Engineer: What surface does this binder cover? The target is a component of the SF3b subcomplex of the U2 snRNP.

Target: MPPIRTRNKRKPPPDGFDDIEDTLLEFENKMKDAENAPHDGKRRNEVLWPIFQISHQRSRYIYDMYLKEGISRDLYDWLLKNKYADPLLIAKWKKQGYEKLCCLKCIQTKETNFGSTCICRVPKARMTGGNAVECVNCGCHGCASSD

Starting 71-residue minibinder: MSRRMSEREIEEEISDLMDLIDFLFDIYGDDEDREELEEYVEIILEGVPEEVRERFREFLRRFIERRRRRR

The predicted pose of the binder on its target:
């Protein structure tokens, strides 16, 4: 019944939260399932892939809802403040070339070779050899905007 | 193994960082959000390449001062 809460001193959600609450609960349930899933036979990074995927999907849902005017600016801001979406990831999606970025780790210097980006960032048209792409952080098969 | 950034590359990185800062201040600009905004700024600074860090701090300081004076 009550909405998802992240801190004790939370203001009530603005109008419109009820319209998306069920979808947000679905994301929460998926996250709980992913956190509790068995890890047998999985590589260390593969254990985290569903966590990053669900986090990305939730942030994408909220951002796209805002862009198509399906939620108000007040509700959008409230959702970001309450950790329903990653504002740093959304900020990158606003930059040309990053519209489909799968996660921030793929472009951070500490998570890649110094000055390099993850292979999932290379456009498929520029791939040589036809190799399958698999993001080390989230398992996606490419997130270049030109794809 | 690593390559040093050119002056143009440093300037472009700082521009991108300041766009991110502007976005965050639009969301977290109220006094009650100050602690959370400071946490995000710290995360950004940890990820900033060494070559741009000092200049980014300077632009950030000027940006904060301008927003405090502007009403």
């Amino acid at each position: 019944m009550p909405p998802i809460r992240t801190r004790n001193k939370r203001k009530p959600p603005p109008d419109g939260f009820d319209d998306i609450e069920d979808t947000l609960l679905e994301f929460e349930n998926k996250m709980k399932d992913a956190e509790n899933a068995p890890h047998d036979g999985k590589r260390r990074n593969e254990v985290l892939w569903p966590i990053f995927q669900i986090s990305h999907q939730r942030s994408r849902y909220i951002y796209d809802m805002y862009l198509k005017e399906g939620i108000s600016r007040d509700l959008y801001d409230w959702l970001l403040k309450n950790k329903y979406a990653d504002p740093l990831l959304i900020a990158k999606w606003k930059k040309q070339g990053y519209e489909k970025l799968c996660c921030l780790k793929c472009i951070q210097t500490k998570e890649t070779n110094f000055g390099s980006t993850c292979i999932c960032r290379v456009p498929k048209a520029r791939m040589t050899g036809g190799n399958a792409v698999e993001c080390v952080n989230c398992g996606c098969h490419g997130c270049a905007s030109s794809d | 193994m690593s390559r040093r950034m050119s002056e143009r590359e440093i300037e472009e990185e700082i521009s991108d960082l300041m766009d991110l800062i502007d976005f965050l201040f639009d969301i977290y600009g109220d006094d009650e959000d100050r602690e959370e905004l400071e946490e995000y700024v710290e995360i950004i600074l940890e990820g900033v390449p060494e070559e741009v860090r000092e200049r980014f701090r300077e632009f950030l300081r000027r940006f904060i001062e301008r927003r405090r004076r502007r009403r």

Analyst: It covers a largely helical patch, where the target's L80, P87, L88 and A91 offer nonpolar surface among lysines such as K81, K83 and K95. All structures here, and all verdicts on whether binding rises, falls or holds, are computed rather than measured.

Engineer: Does the L20A/E46L candidate hold the target more tightly than the starting design?

Analyst: Seemingly not; its predicted grip loosens sharply. Binder L20, in the first helix, rests on target L88, while E46, in the second, only grazes target K110. Alanine may leave a gap, but the candidate has no reliable pose to confirm that.

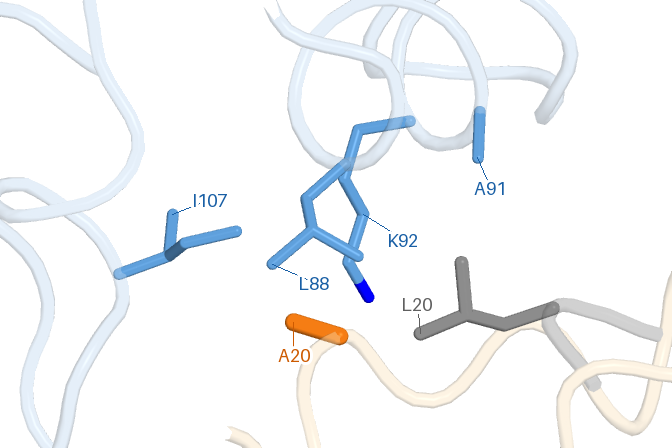
L20A overlaid on the earlier pose near target L88, A91 and K92, with the old side chain gray, the new one orange and target residues blue. Here and below, any dashes link polar atoms that lie close in one sampled model; some don't hold up in repeat predictions, and the text doesn't count them.

Engineer: Would D19Q/D26E make binding worse or better?

Analyst: Worse, by prediction, with the binder's placement uncertain. Both sit in the first helix, where D19 forms a salt bridge with target K95 and D26 brushes target R73. Glutamate preserves the charge at 26, so neutralizing 19 is the likelier cause.

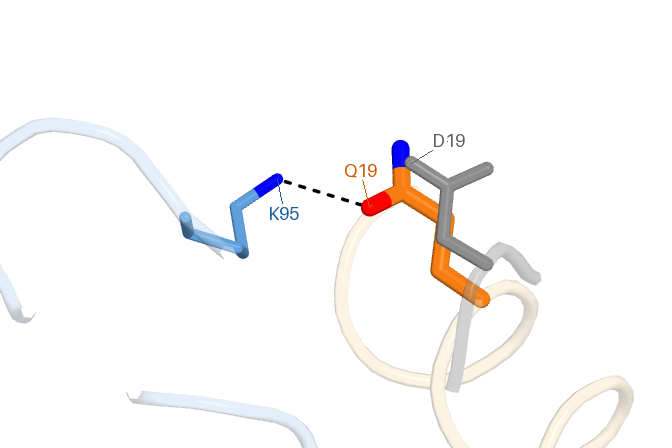
D19Q beside target K95.

Engineer: Suppose someone swaps in D19L/Y40F. Is that an upgrade?

Analyst: No, a large predicted downgrade, without a dependable pose. Leucine cannot pair with target K95, and phenylalanine removes the hydroxyl from Y40, which lies against target P87 and L88 from the second helix. Either loss could matter.

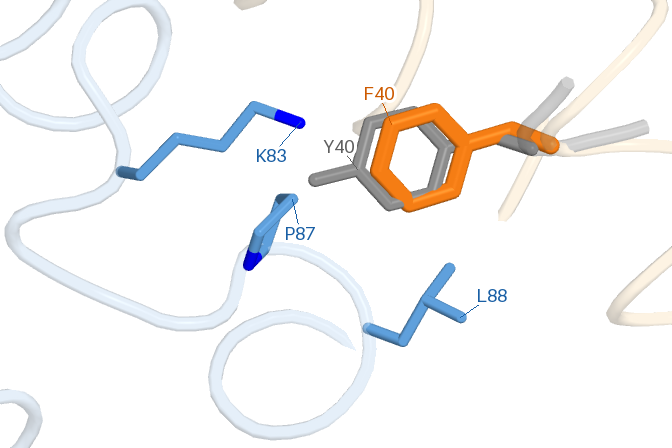
Y40F overlaid on the earlier pose near target K83, P87 and L88.

Engineer: Is F23Y/L24F tolerated without loss of affinity?

Analyst: No, much of the predicted affinity is lost. In the first helix, F23 nestles against target P87, A91 and K94, and L24 against P87 and L88. An added hydroxyl and a bulkier ring may crowd this patch, though the new arrangement is unresolved.

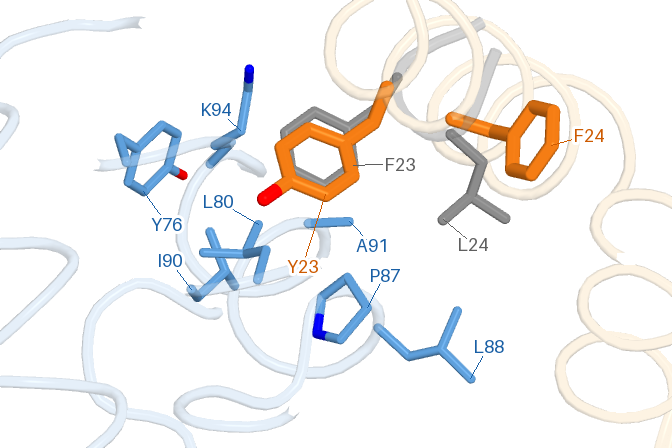
F23Y/L24F overlaid on the earlier pose near target P87, L88, A91 and K94.

Engineer: Does E32W/Y40L favour or disfavour binding?

Analyst: The prediction disfavours it and settles on no clear pose. Tryptophan cannot keep the salt bridge from binder loop residue E32 to target K11, and leucine replaces the ring lying on target P87 and L88. Their effects cannot be separated.

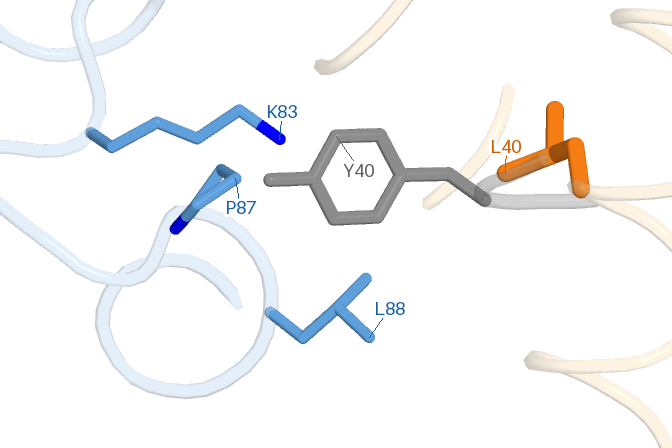
Y40L overlaid on the earlier pose near target K83, P87 and L88.

Engineer: Does I27K/G47N give a tighter hold?

Analyst: Seemingly not; the modelled hold is far weaker and the docking doubtful. First-helix I27 leans on target L80 and K81, so lysine would bring positive charge beside another lysine. That seems more damaging than changing loop residue G47, which hardly reaches target T109.

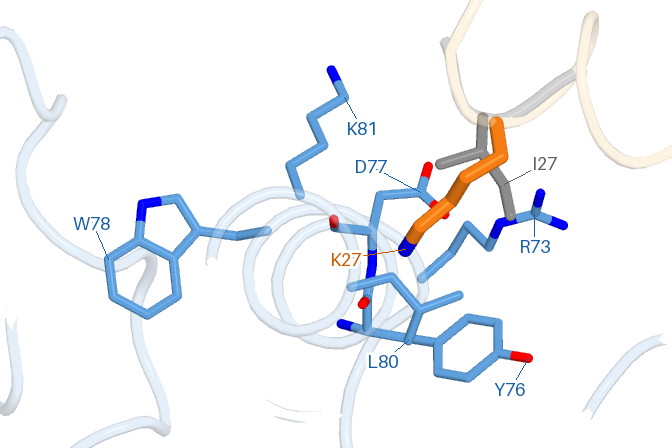
I27K overlaid on the earlier pose near target D77, L80 and K81.

Engineer: Would Y28F/E32Q bind worse or better?

Analyst: Worse, in the prediction, with no trustworthy pose. First-helix Y28 hydrogen-bonds to the backbone of target L80 and touches K81 and P87. Phenylalanine cannot make that bond, and glutamine removes the charge facing target K11, leaving two possible causes.

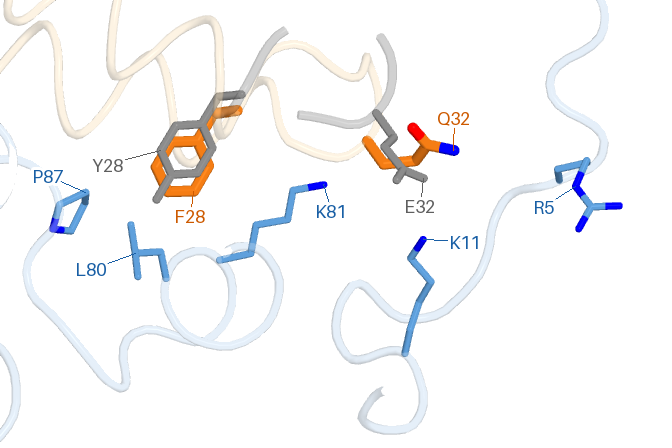
Y28F/E32Q with target K11, L80, K81 and P87.

Engineer: Would swapping in D16S/F23L be an upgrade?

Analyst: No, a steep predicted downgrade. First-helix D16 also pairs with target K95, and serine lacks its charge. Leucine probably covers less of target P87, A91 and K94 than the ring does, but no convincing complex emerges.

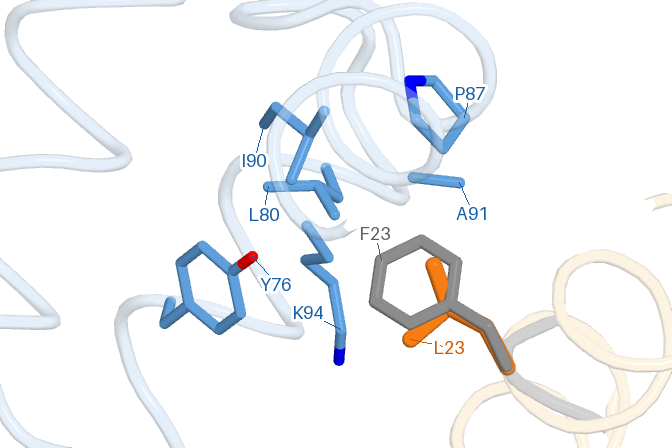
F23L overlaid on the earlier pose near target P87, A91 and K94.

Engineer: Is D16G/F23M tolerated?

Analyst: No, predicted affinity drops heavily and the pose is unreliable. Glycine gives up the bridge to target K95 and tends to destabilize helices, while flexible methionine replaces the flat ring on target P87 and A91. Again, either could be responsible.

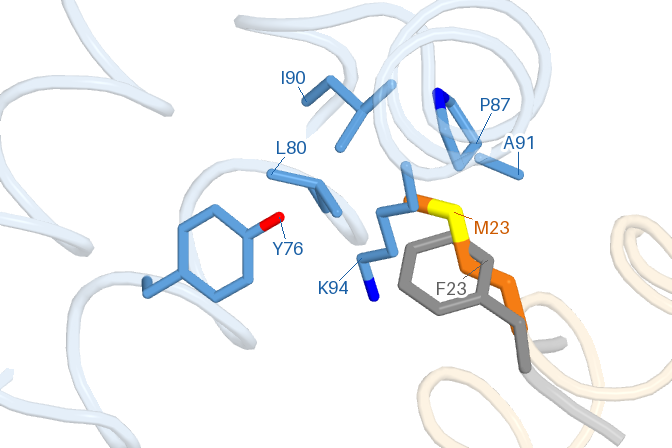
F23M near target P87, A91 and K94.

Engineer: How does S2P/Y40E bear on binding?

Analyst: It is predicted to disfavour binding, leaving the orientation uncertain. Binder S2, in the terminal loop, has no lasting target contact. Suspicion therefore falls on glutamate, whose charge may sit poorly beside target P87 and L88.

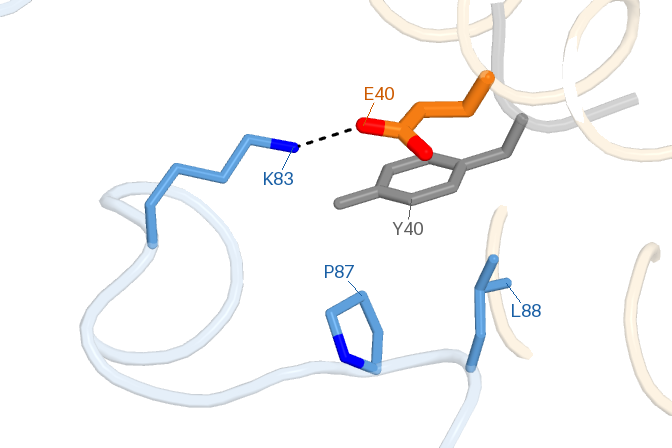
Y40E near target K83, P87 and L88.

Engineer: Does L20K/I43V grip more tightly?

Analyst: Seemingly not; the computed grip slackens greatly, with no credible pose. Lysine puts a charge where L20 meets nonpolar target L88, plausibly a poor trade. Valine shortens second-helix I43, which only skims that same leucine. The starting sequence remains the working design.

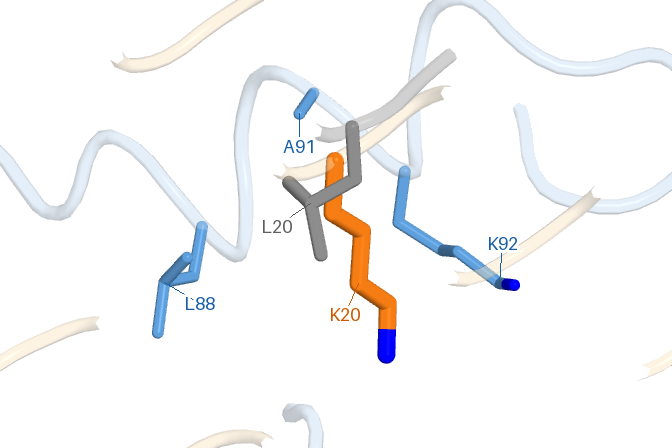
L20K near target L88, A91 and K92.

Engineer: Would D33S/Y40Q make the binder worse or better?

Analyst: Better, by prediction, and it becomes the working design. Binder loop residue 33 loses its salt bridge and packing with target K81, and Q40 keeps target P87 but releases L88. Meanwhile binder D30 takes up K81, E39 replaces E36 as the partner of target K83, and Y28 gains packing on target L80. That rearrangement may explain the gain, though neither mutation can claim it alone.

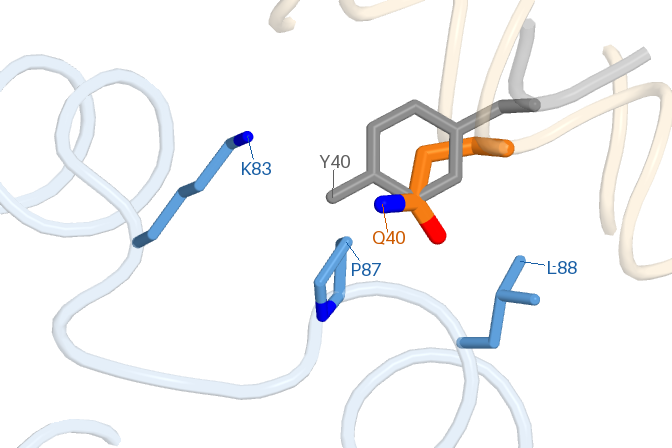
Y40Q near target K83, P87 and L88.

Engineer: Suppose D30S/E46K goes into that design. An upgrade?

Analyst: No, a major predicted downgrade, with the placement in doubt. Serine removes the binder loop's new salt bridge to target K81, and lysine reverses a charge at the edge of the interface, near target K110.

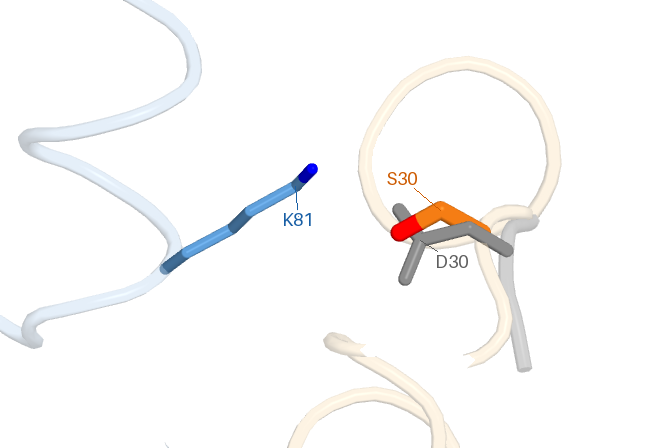
D30S overlaid on the earlier pose beside target K81.

Engineer: Is E46K tolerated by itself?

Analyst: No, predicted affinity is lost, although less than with D30S alongside, which suggests D30 matters. The glancing contact with target K110 becomes a backbone hydrogen bond, yet that does not compensate. Perhaps the lysine-rich surface repels the added positive charge.

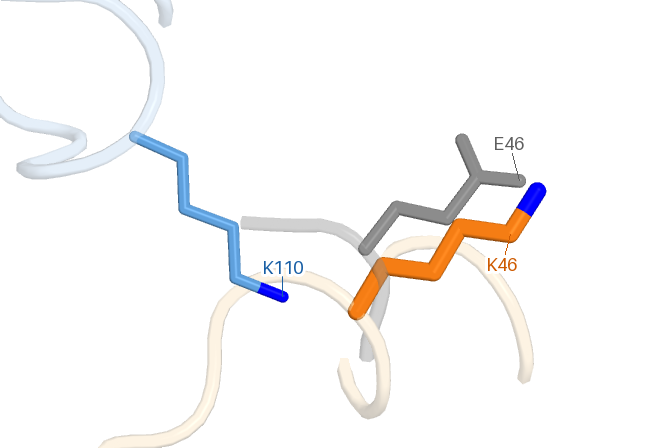
E46K beside target K110.

Engineer: Does E39Q favour or disfavour binding?

Analyst: It strongly disfavours predicted binding, and no firm pose remains. Second-helix E39 forms a salt bridge with target K83. Glutamine is nearly the same size but neutral, so this lone mutation points to the charge being important here.

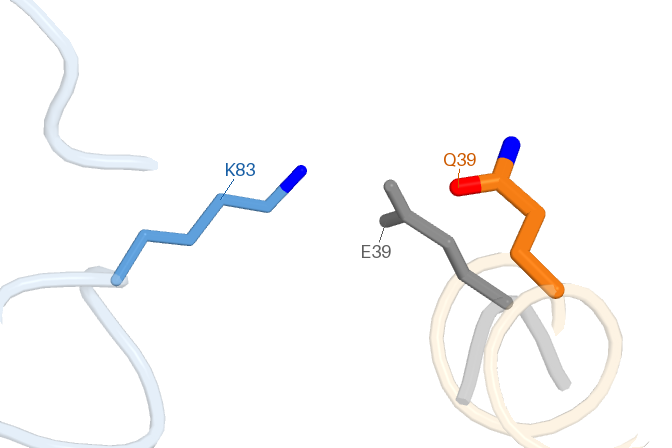
E39Q beside target K83.

Engineer: Does the I44M candidate hold on more tightly?

Analyst: Seemingly yes; its predicted grip improves, and the mutation joins the working design. This second-helix position rests on target L88 both before and after, so the contacts don't explain the gain. Unbranched methionine may simply mould to the leucine better.

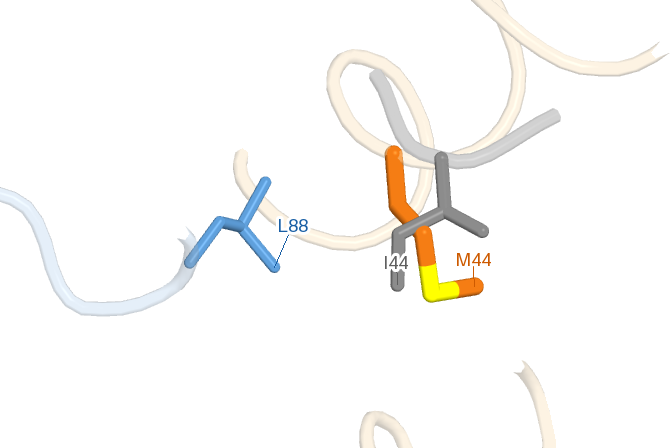
I44M beside target L88.

Engineer: Would Y28F/I43R make binding worse or better?

Analyst: Better, as modelled, and both carry forward. Binder F28 loses the backbone hydrogen bond but still lies against target L80, K81 and P87. Binder I43 by now sits on target L88; arginine keeps that contact and adds a salt bridge to target D86, a plausible source of the gain. The hydroxyl at 28 is apparently dispensable in this setting.

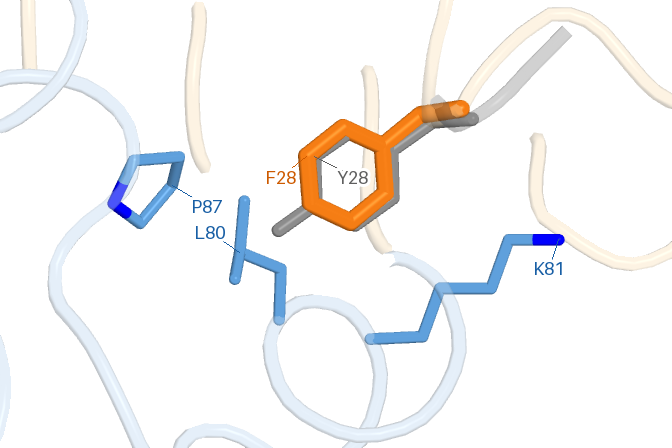
Y28F near target L80, K81 and P87.

Engineer: Suppose someone swaps in L20I/E36D. Is that an upgrade?

Analyst: Yes, a predicted upgrade, and both are kept. In the working design L20 only brushes target L88, A91 and K92, whereas isoleucine settles onto A91. Second-helix residue 36 grazes target K81 either way, so the closer fit at 20 is the likelier explanation, though it is not isolated.

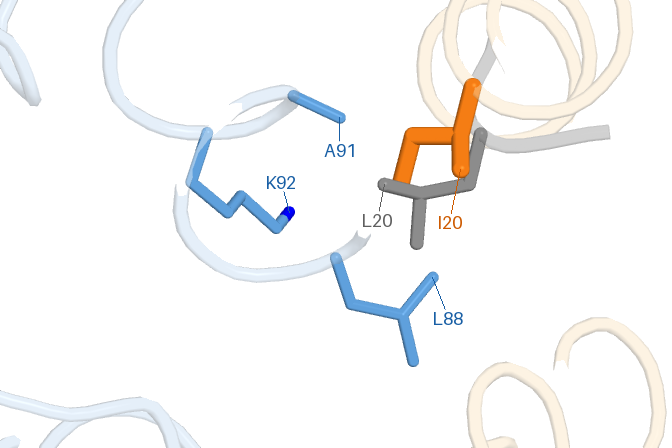
L20I near target L88, A91 and K92.

Engineer: Which design is best overall?

Analyst: That one, carrying L20I/Y28F/D33S/E36D/Y40Q/I43R/I44M. It is predicted to bind far better than the start, with a confidently modelled interface.

Its sequence: MSRRMSEREIEEEISDLMDIIDFLFDIFGDDESREDLEEQVERMLEGVPEEVRERFREFLRRFIERRRRRR

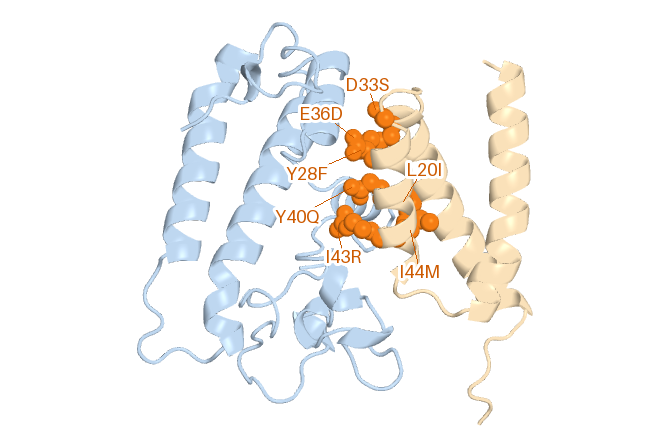
The whole final complex, with the target pale blue, the binder pale orange and side chains that differ from the start as orange spheres.

Engineer: So what does this target want from a binder?

Analyst: The predictions favour a nonpolar centre. Binder F23 covers target P87, I90, A91 and K94, with I20 on A91 and L24 on P87 and L88. Binder I27 and F28 cover target L80 and K81, and M44 meets L88. At binder position 40, neutral, polar glutamine beside target P87 is the only tried replacement that appears in an improved candidate.

Around that centre, they favour matched charges: binder D16 and D19 for target K95, D30 for K81, and R43 for D86. Binder E39 also looks worth keeping, although its bridge to target K83 is not among the final modelled contacts.

They argue against neutralizing those acids, placing lysine at binder positions 20, 27 or 46, shrinking 20 to alanine, or replacing F23. Most of those warnings come from paired mutations, so the firmest are the ones seen singly, E39Q and E46K.